The target is the acylphosphatase of Brockia lithotrophica: MKRLFLRIVGRVQGVGYRAFVLREATRRGITGWVRNEPDGSVTAEVQGDDRSLSDLLLALKEGPPAARVDDLVIEERPVIPEEKSFRIAYR

The starting binder is a nanobody (VHH) of 118 residues: QVQLVESGGGLVQPGGSLRLSCVASGFTVSSYNMNWFRQAPGKEREFVAGVFSVLGNPYYADSVKGRFTVSRDDAKNTVYLQMNSLKPEDTGVYYCKRVSADPSNNLWGQGTQVTVSS

Modelled complex:
């Protein structure tokens, strides 16, 4: 069980990226959140087992068809016990 | 003090192989995403392959999938790019890049030349 902070840089807003992250994370039992940032990037925190996180990272680097992911930066964060869902955040 | 040094480039015939090394000093490679980029003359640098900091899984540009393999040796603090089935289009200067959440902490090596020509 790990928790990762992600910063996704590229053409990633206005292209369905957050909905894509929600779908891919939920399908894999990954909990956390995803958010648009004022600078045009997308940030997320994602929590799950190593295999699910590895699969998610590959999917997020590809992105939905309309997106162009230039970079996906990762930092480890402390696990949040008993987190139960993935959500789109607005703050 | 903090630096990346690429090596292993050279001249090779089409269909050949090369193994590039990127030796890091002053930081631990497993703490960052480590990417390979390349630049052909007159073109912008383009992403080739990388390895995620956490979990260590690799990712590739479509143009190199199945031919190139990126790996990381934490004991030697080194990232490798094994390049197989090389094509003339692979010619360029190959750069190692340390990626961080703060863009001011991005770090590039000096590059190593790869030339694929008969």
């Amino acid at each position: 069980m790990k928790r990762l902070f992600l910063r996704i840089v590229g053409r990633v807003q206005g292209v369905g990226y957050r909905a894509f992250v929600l779908r891919e994370a939920t399908r894999r039992g990954i909990t956390g959140w995803v958010r648009n940032e004022p600078d045009g990037s997308v940030t997320a925190e994602v929590q799950g087992d190593d295999r699910s996180l590895s699969d998610l990272l590959l999917a997020l680097k590809e992105g939905p068809p309309a997106a162009r992911v230039d970079d996906l930066v990762i930092e480890e964060r402390p696990v949040i016990p008993e987190e139960k869902s993935f959500r789109i955040a607005y703050r | 003090q903090v630096q990346l040094v690429e090596s292993g480039g050279g001249l090779v015939q089409p269909g050949g192989s090369l193994r590039l090394s990127c030796v890091a000093s002053g930081f631990t490679v497993s703490s960052y995403n480590m990417n390979w980029f390349r630049q052909a003359p007159g073109k912008e640098r383009e992403f080739v392959a990388g390895v995620f900091s956490v979990l260590g899984n690799p990712y590739y540009a479509d143009s190199v999938k199945g031919r190139f393999t990126v790996s990381r040796d934490d004991a030697k603090n080194t990232v490798y790019l094994q390049m197989n089935s090389l094509k003339p289009e692979d010619t360029g200067v190959y750069y190692c890049k340390r990626v961080s959440a703060d863009p001011s902490n991005n770090l590039w090596g000096q590059g190593t030349q790869v030339t694929v020509s008969s």

The site of interest on the target spans helix and strand. The helical part contributes Asp50, Leu53, Ser54, Leu57, Leu58 and Lys61, and the strands contribute Lys2, Leu4, Arg7, Asp71, Leu72, Val73, Ile74 and Glu76. Residues are numbered sequentially along each chain, without an antibody numbering scheme.

All structures here are models, and the effects on binding are estimates that no experiment has tested. Each mutant is compared with the parent, meaning the best design so far. We begin with the starting nanobody as the parent, and its position on the target cannot be modeled reliably.

When S53Q is introduced into the parent, predicted binding is weakened. The mutation replaces a small hydroxyl side chain in the binder's CDR2 with a longer, flexible amide. Neither version has a dependable placement on the target, so we have no contacts with which to explain the loss.

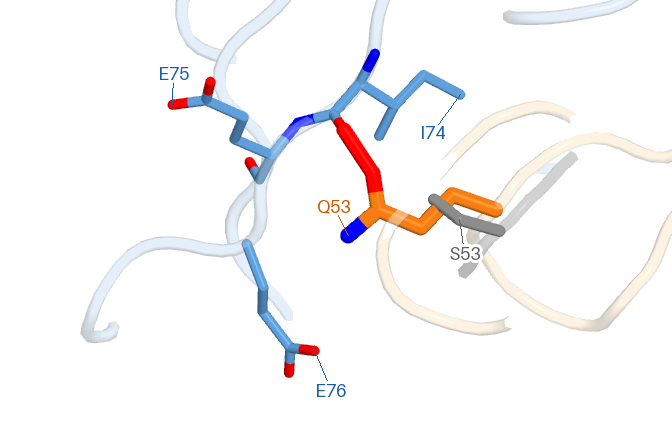
S53Q is shown near target Ile74, Glu75 and Glu76, with the old side chain in gray, the new one in orange and target residues in blue. The close-ups each come from a single predicted structure, whose polar contacts are dashed; the text counts only contacts that most of the models share.

It seems from the models that N33S/F52Y is unfavorable to binding. One mutation shortens a polar side chain in CDR1, and the other adds a hydroxyl to an aromatic ring in CDR2. The docking remains uncertain, and we cannot tell which change is responsible.

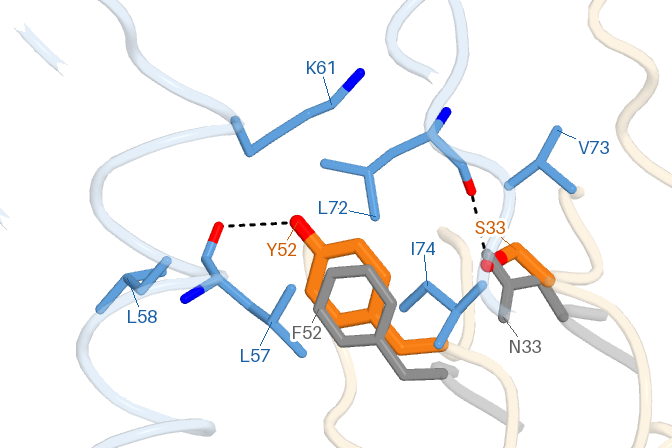
N33S/F52Y is shown with target Leu57, Lys61, Leu72 and Ile74.

The predicted consequence of N33D/S100L is weakened binding. Aspartate keeps roughly the shape of asparagine but brings a negative charge to CDR1, while leucine adds hydrophobic bulk to CDR3. No trustworthy interface emerges, and the two effects cannot be separated.

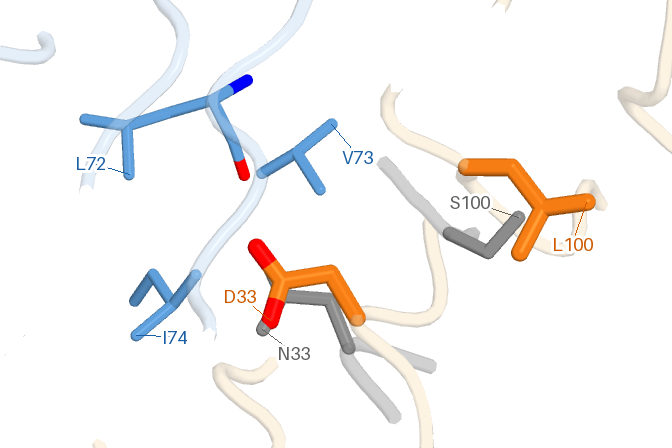
N33D/S100L is shown with target Leu72, Val73 and Ile74.

In simulations of the complex, the L55G mutant is predicted to bind less favorably than the parent. Glycine removes a hydrophobic side chain from CDR2 and gives the backbone more freedom. Either could be costly, but without a settled binding geometry these remain conjectures.

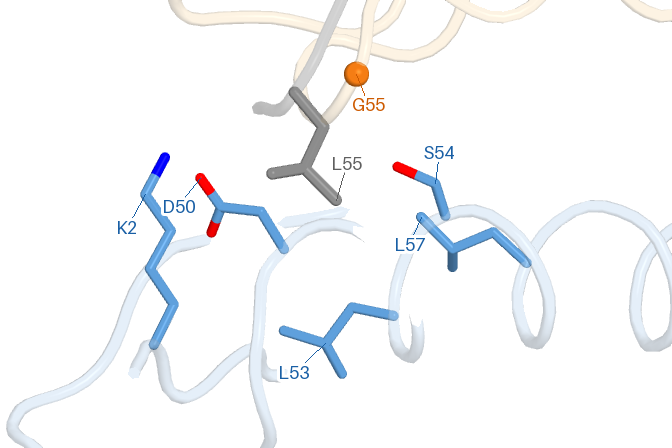
L55G is shown with target Lys2, Asp50, Leu53 and Leu57.

K97E is predicted to yield a looser binder. This mutation reverses a charge at the base of CDR3, which changes the target groups that the position could attract or repel. The models are too uncertain to identify a partner for either side chain.

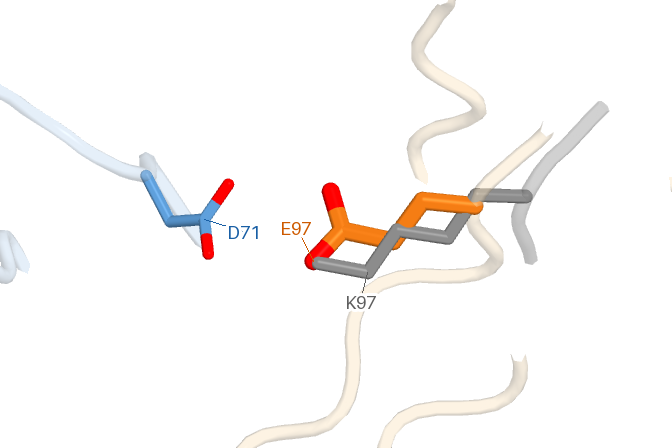
K97E is shown with target Asp71.

With F52D/V54L in the parent, modeled binding is weakened. CDR2 trades a large aromatic ring for a small carboxylate and gains a slightly larger aliphatic residue two positions along. Burying a carboxylate is generally expensive, but the unresolved interface does not tell us whether that happens here.

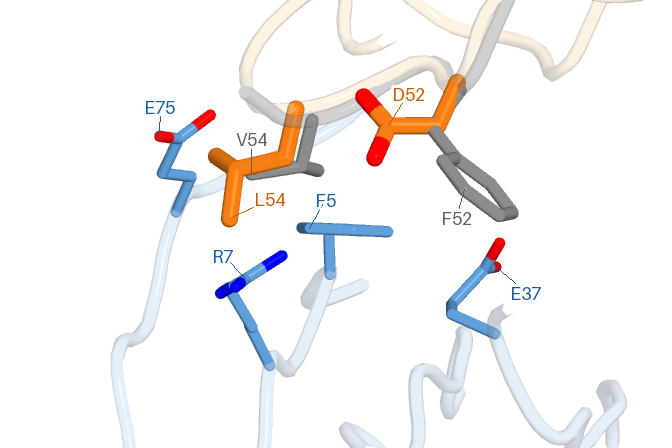
F52D/V54L is shown with target Phe5, Arg7, Glu37 and Glu75, with the old binder laid onto the new pose.

V99K appears, in the calculations, to be unfavorable to binding. A compact hydrophobic residue in CDR3 becomes long and positively charged. Lysine can pair with acidic groups, but no reliable pairing is established, and the cause of the decline is unclear.

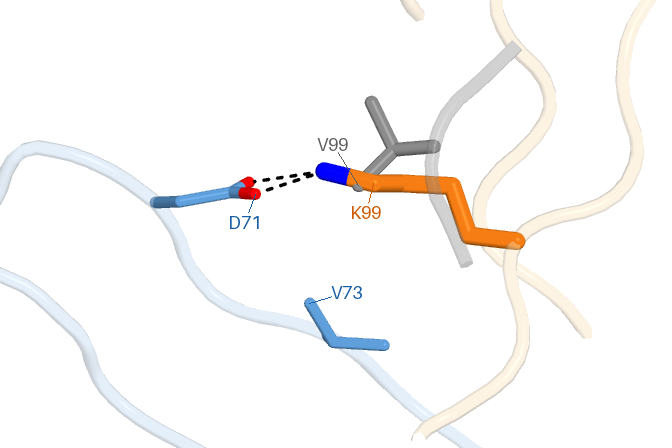
V99K is shown with target Asp71 and Val73.

The computed consequence of N33M is weaker binding. Methionine gives CDR1 a longer, flexible side chain at the price of the amide's hydrogen-bonding groups. The nanobody still has no well-defined position on the target, so we cannot tie the result to a particular interaction.

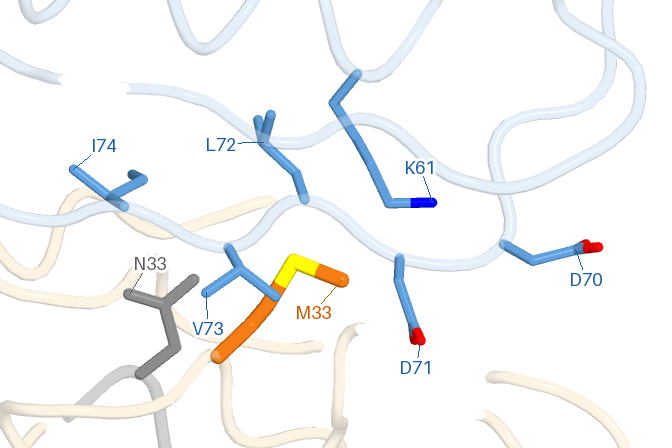
N33M is shown with target Lys61, Asp71, Leu72 and Ile74.

In the modeled complex, the L55N/A101Y mutant is expected to bind less favorably than the parent. It makes a hydrophobic CDR2 position polar and replaces a methyl group in CDR3 with a large aromatic side chain. Its placement is also doubtful, and the starting sequence remains the parent.

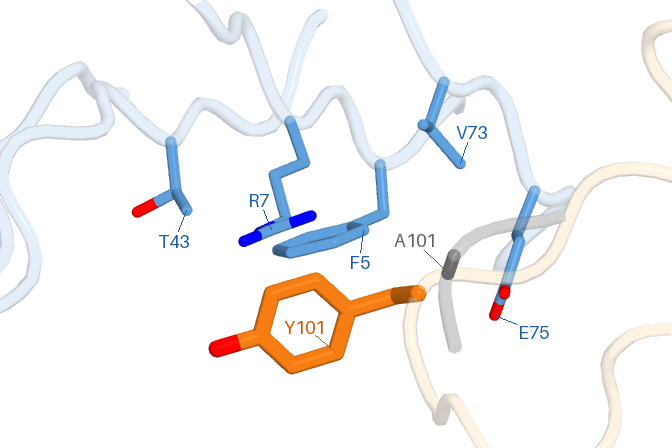
A101Y, one mutation of the pair, is shown with target Phe5, Arg7, Val73 and Glu75.

N57V, applied to this binder, yields a far tighter binder by prediction. The complex now has a credible geometry, in which binder Val57 of CDR2 rests against Ser54 and Leu58 in the helical part of the target site. A plausible reason is that valine can cover a leucine surface without the cost of stripping water from an amide. Because this is a single mutation, we can assign the gain to it. The mutant becomes the parent, and we now have contacts to compare.

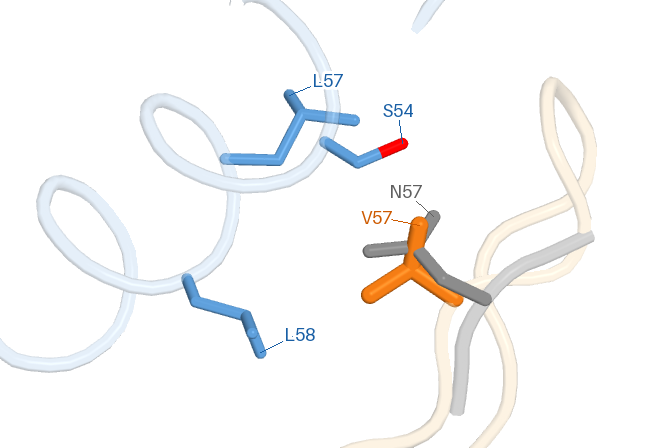
N57V is shown with target Ser54, Leu57 and Leu58.

When S53A/V54I is introduced into this parent, predicted binding is improved. Binder residue 53 only grazes target Ile74, whether it is serine or alanine. The visible change is at binder position 54, where valine lies against target Leu4 and Ile74, while isoleucine keeps Leu4 and exchanges Ile74 for Lys2 and Glu76.

The extra carbon may let it reach farther across the strands, and the stems of lysine and glutamate offer nonpolar surface despite their charged tips. Neither mutation is tested alone, so the credit belongs to the pair. Both are carried forward.

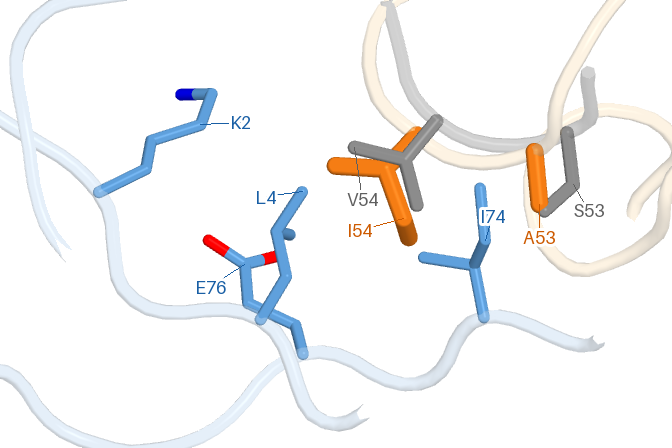
S53A/V54I is shown with target Lys2, Leu4, Ile74 and Glu76.

The models suggest that F52L/Y59W is strongly unfavorable to binding. In the parent, binder Phe52 bridges the two parts of the site, touching helical Leu57 and Lys61 and strand residues Leu72 and Ile74. Leucine retains only Leu57 and Ile74. At binder position 59, tryptophan lies against target Lys61 just as tyrosine does.

The contacts point toward the lost ring at position 52, since leucine is hydrophobic but covers less surface. The bulkier tryptophan could also contribute, and this double mutant cannot settle the matter.

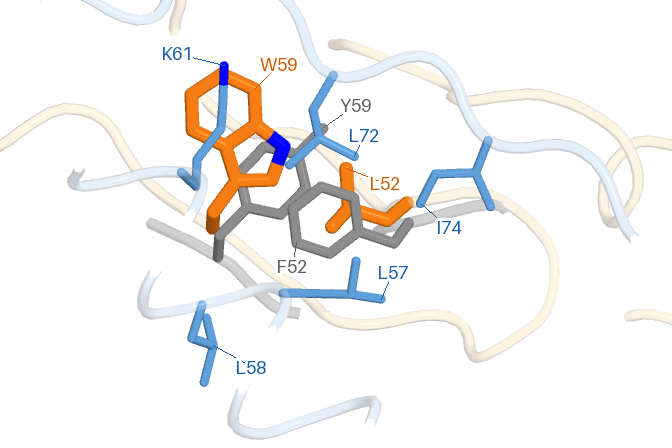
F52L/Y59W is shown with target Leu57, Lys61, Leu72 and Ile74.

The expected consequence of L55I is weakened binding. Binder Leu55 nestles among target Lys2, Asp50 and Leu53, and isoleucine keeps the latter two but loses Lys2. These side chains are isomers, so the likely issue is shape: isoleucine branches next to the backbone, whereas leucine carries its fork farther out.

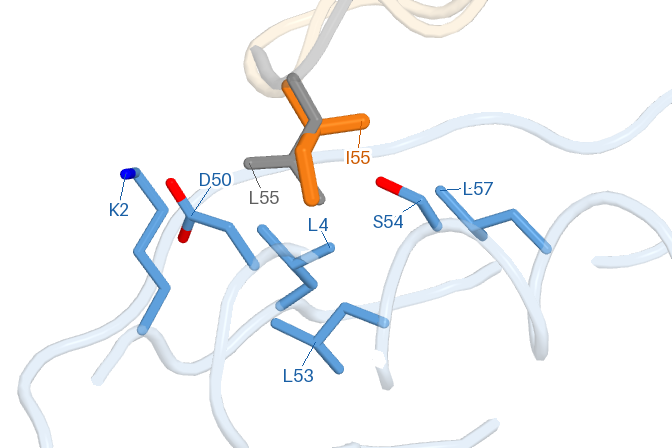
L55I is shown with target Lys2, Asp50 and Leu53.

In simulations, the L55N mutant is predicted to bind far less favorably than the parent. In place of leucine's contacts with target Lys2, Asp50 and Leu53, we are left with a complex that can no longer be modeled reliably. Asparagine resembles leucine in outline and might seem suited to the charged neighbors. The result suggests instead that this spot needs nonpolar packing, which also fits the earlier loss with glycine.

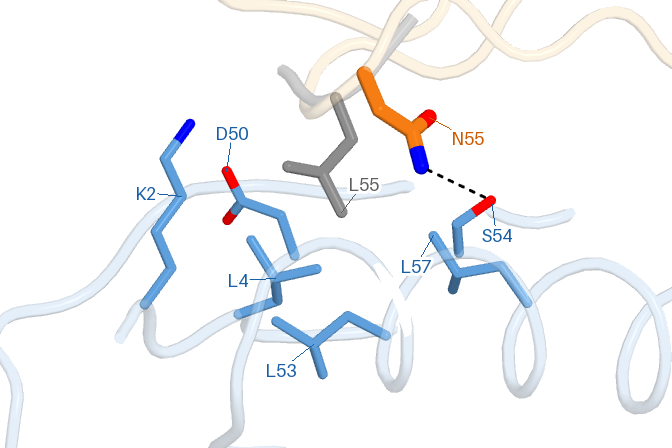
L55N is shown with target Lys2, Asp50, Leu53 and Leu57.

N33L is computed to yield a much looser binder. In the parent, binder Asn33 forms a hydrogen bond to the backbone of target Leu72. The leucine side chain cannot do this and only brushes target Asp71 and Leu72. Elsewhere, binder Val99 settles against target Asp71, while binder Ile54 loses target Lys2.

We can infer that the exposed strand backbone needs a polar partner, which methionine would also fail to supply. Serine and aspartate are polar, but they appear only in double mutants of the poorly docked starting sequence and so are weak tests of the idea.

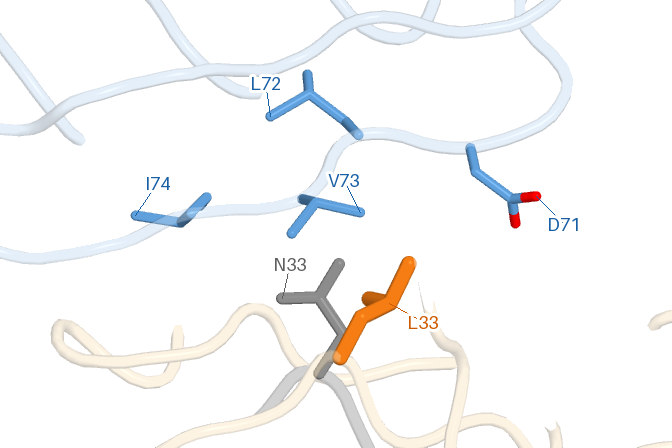
N33L is shown with target Asp71, Leu72, Val73 and Ile74.

When A53S/V99L is placed in the parent, predicted binding is greatly weakened. The restored binder Ser53 has the same marginal contact with target Ile74 as alanine. Binder Leu99 makes fuller contact with target Asp71 than valine does. Farther away, binder Lys65 gains a salt bridge to target Glu62, but binder Asp62 comes close to that same negative charge, and binder Phe52 loses target Lys61.

These distant changes suggest that the nanobody shifts on the target, with costs that outweigh the new contacts. We cannot say which mutation drives the shift.

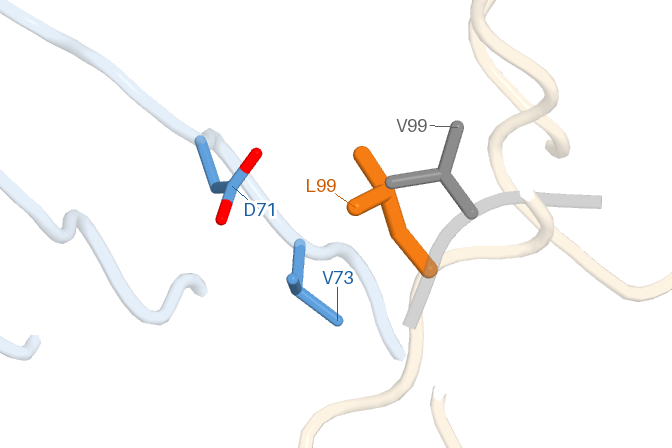
V99L, one mutation of the pair, is shown with target Asp71 and Val73.

F52I/I54Y seems, from the modeling, to be highly unfavorable to binding. The parent's Phe52 touches target Leu57, Lys61, Leu72 and Ile74, and its Ile54 touches target Lys2, Leu4 and Glu76. The mutant has no dependable docking at all. Removing a ring from one position and adding a ring at the other may spoil the fit of CDR2, although the share of each is unknown.

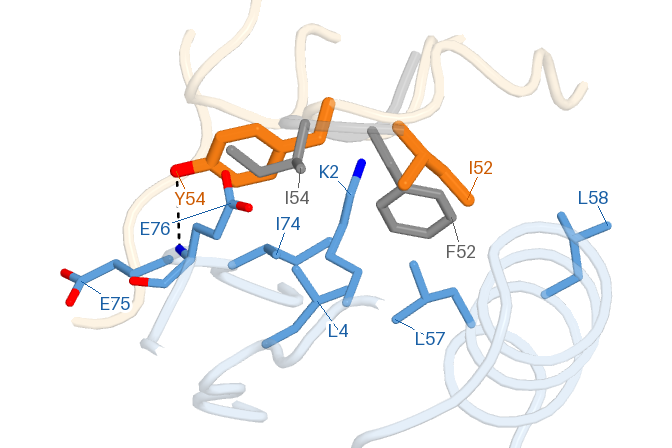
F52I/I54Y is shown with target Lys2, Leu4, Leu57, Ile74 and Glu76.

The predicted consequence of S31T/N33T is strengthened binding. Binder Thr31, like the serine before it, only skims target Ile74. Binder Thr33 preserves the hydrogen bond to the backbone of target Leu72. The new contacts arise in CDR3, where binder Lys97 forms a salt bridge with target Asp71 and binder Val99 rests against the same residue.

One reading is that the shorter threonine keeps the backbone bond while allowing CDR3 to approach more closely, though the two mutations are not separated. The salt bridge also offers a possible explanation, in hindsight, for the loss with K97E. Both threonines are kept.

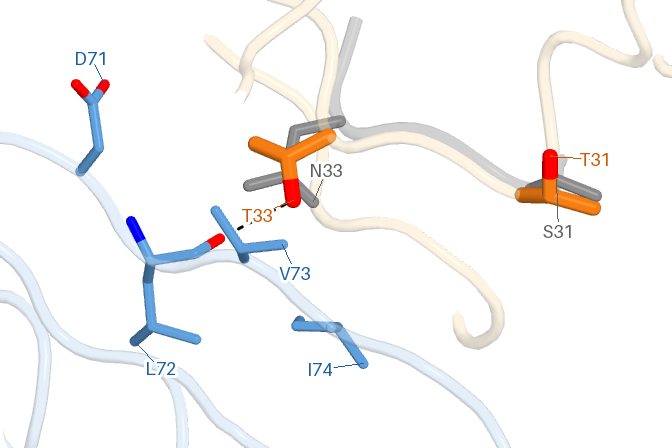
S31T/N33T is shown with target Asp71, Leu72, Val73 and Ile74.

This mutant is the best design overall. It carries S31T/N33T/S53A/V54I/N57V, has a confidently modeled interface, and is predicted to bind far better than the starting nanobody.

Its sequence is: QVQLVESGGGLVQPGGSLRLSCVASGFTVSTYTMNWFRQAPGKEREFVAGVFAILGVPYYADSVKGRFTVSRDDAKNTVYLQMNSLKPEDTGVYYCKRVSADPSNNLWGQGTQVTVSS

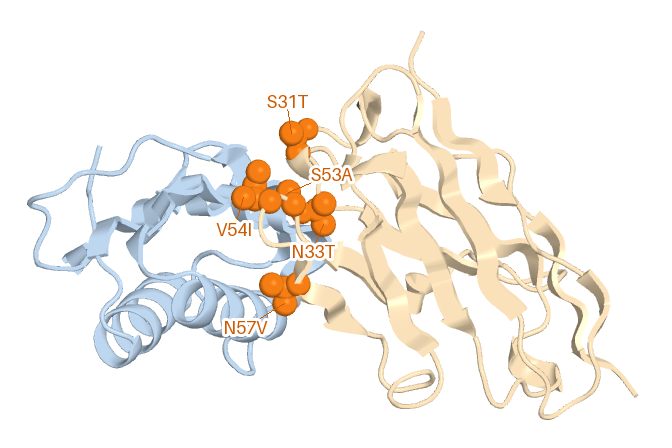
The whole final complex is shown with the target in pale blue, the binder in pale orange and the side chains that differ from the start as orange spheres.

For this target, the predictions favor a largely hydrophobic CDR2 that spans helix and strands. Binder position 57 is well served by a small nonpolar side chain, valine, against target Ser54 and Leu58. Position 52 appears to need the breadth of phenylalanine to reach target Leu57, Lys61, Leu72 and Ile74. Isoleucine at 54, next to a small alanine at 53, covers target Lys2, Leu4 and Glu76. Leucine is preferred at 55, against target Lys2, Asp50 and Leu53, and Tyr59 adds contact with target Lys61.

Along the target strand, the models favor a compact hydrogen-bonding residue at binder position 33 to meet the Leu72 backbone, with Thr33 and Thr31 the best combination tried. In CDR3, Lys97 supplies a positive charge for target Asp71, Val99 lies against that same aspartate, and Ala101 touches target Arg7.

The predictions argue against nonpolar residues at binder position 33, asparagine at 57, an acid at 97, lysine at 99, and glycine, asparagine or even isoleucine at 55. Replacing Phe52, or enlarging residue 54 to tyrosine or residue 99 to leucine, also looks risky, although that evidence comes only from double mutants.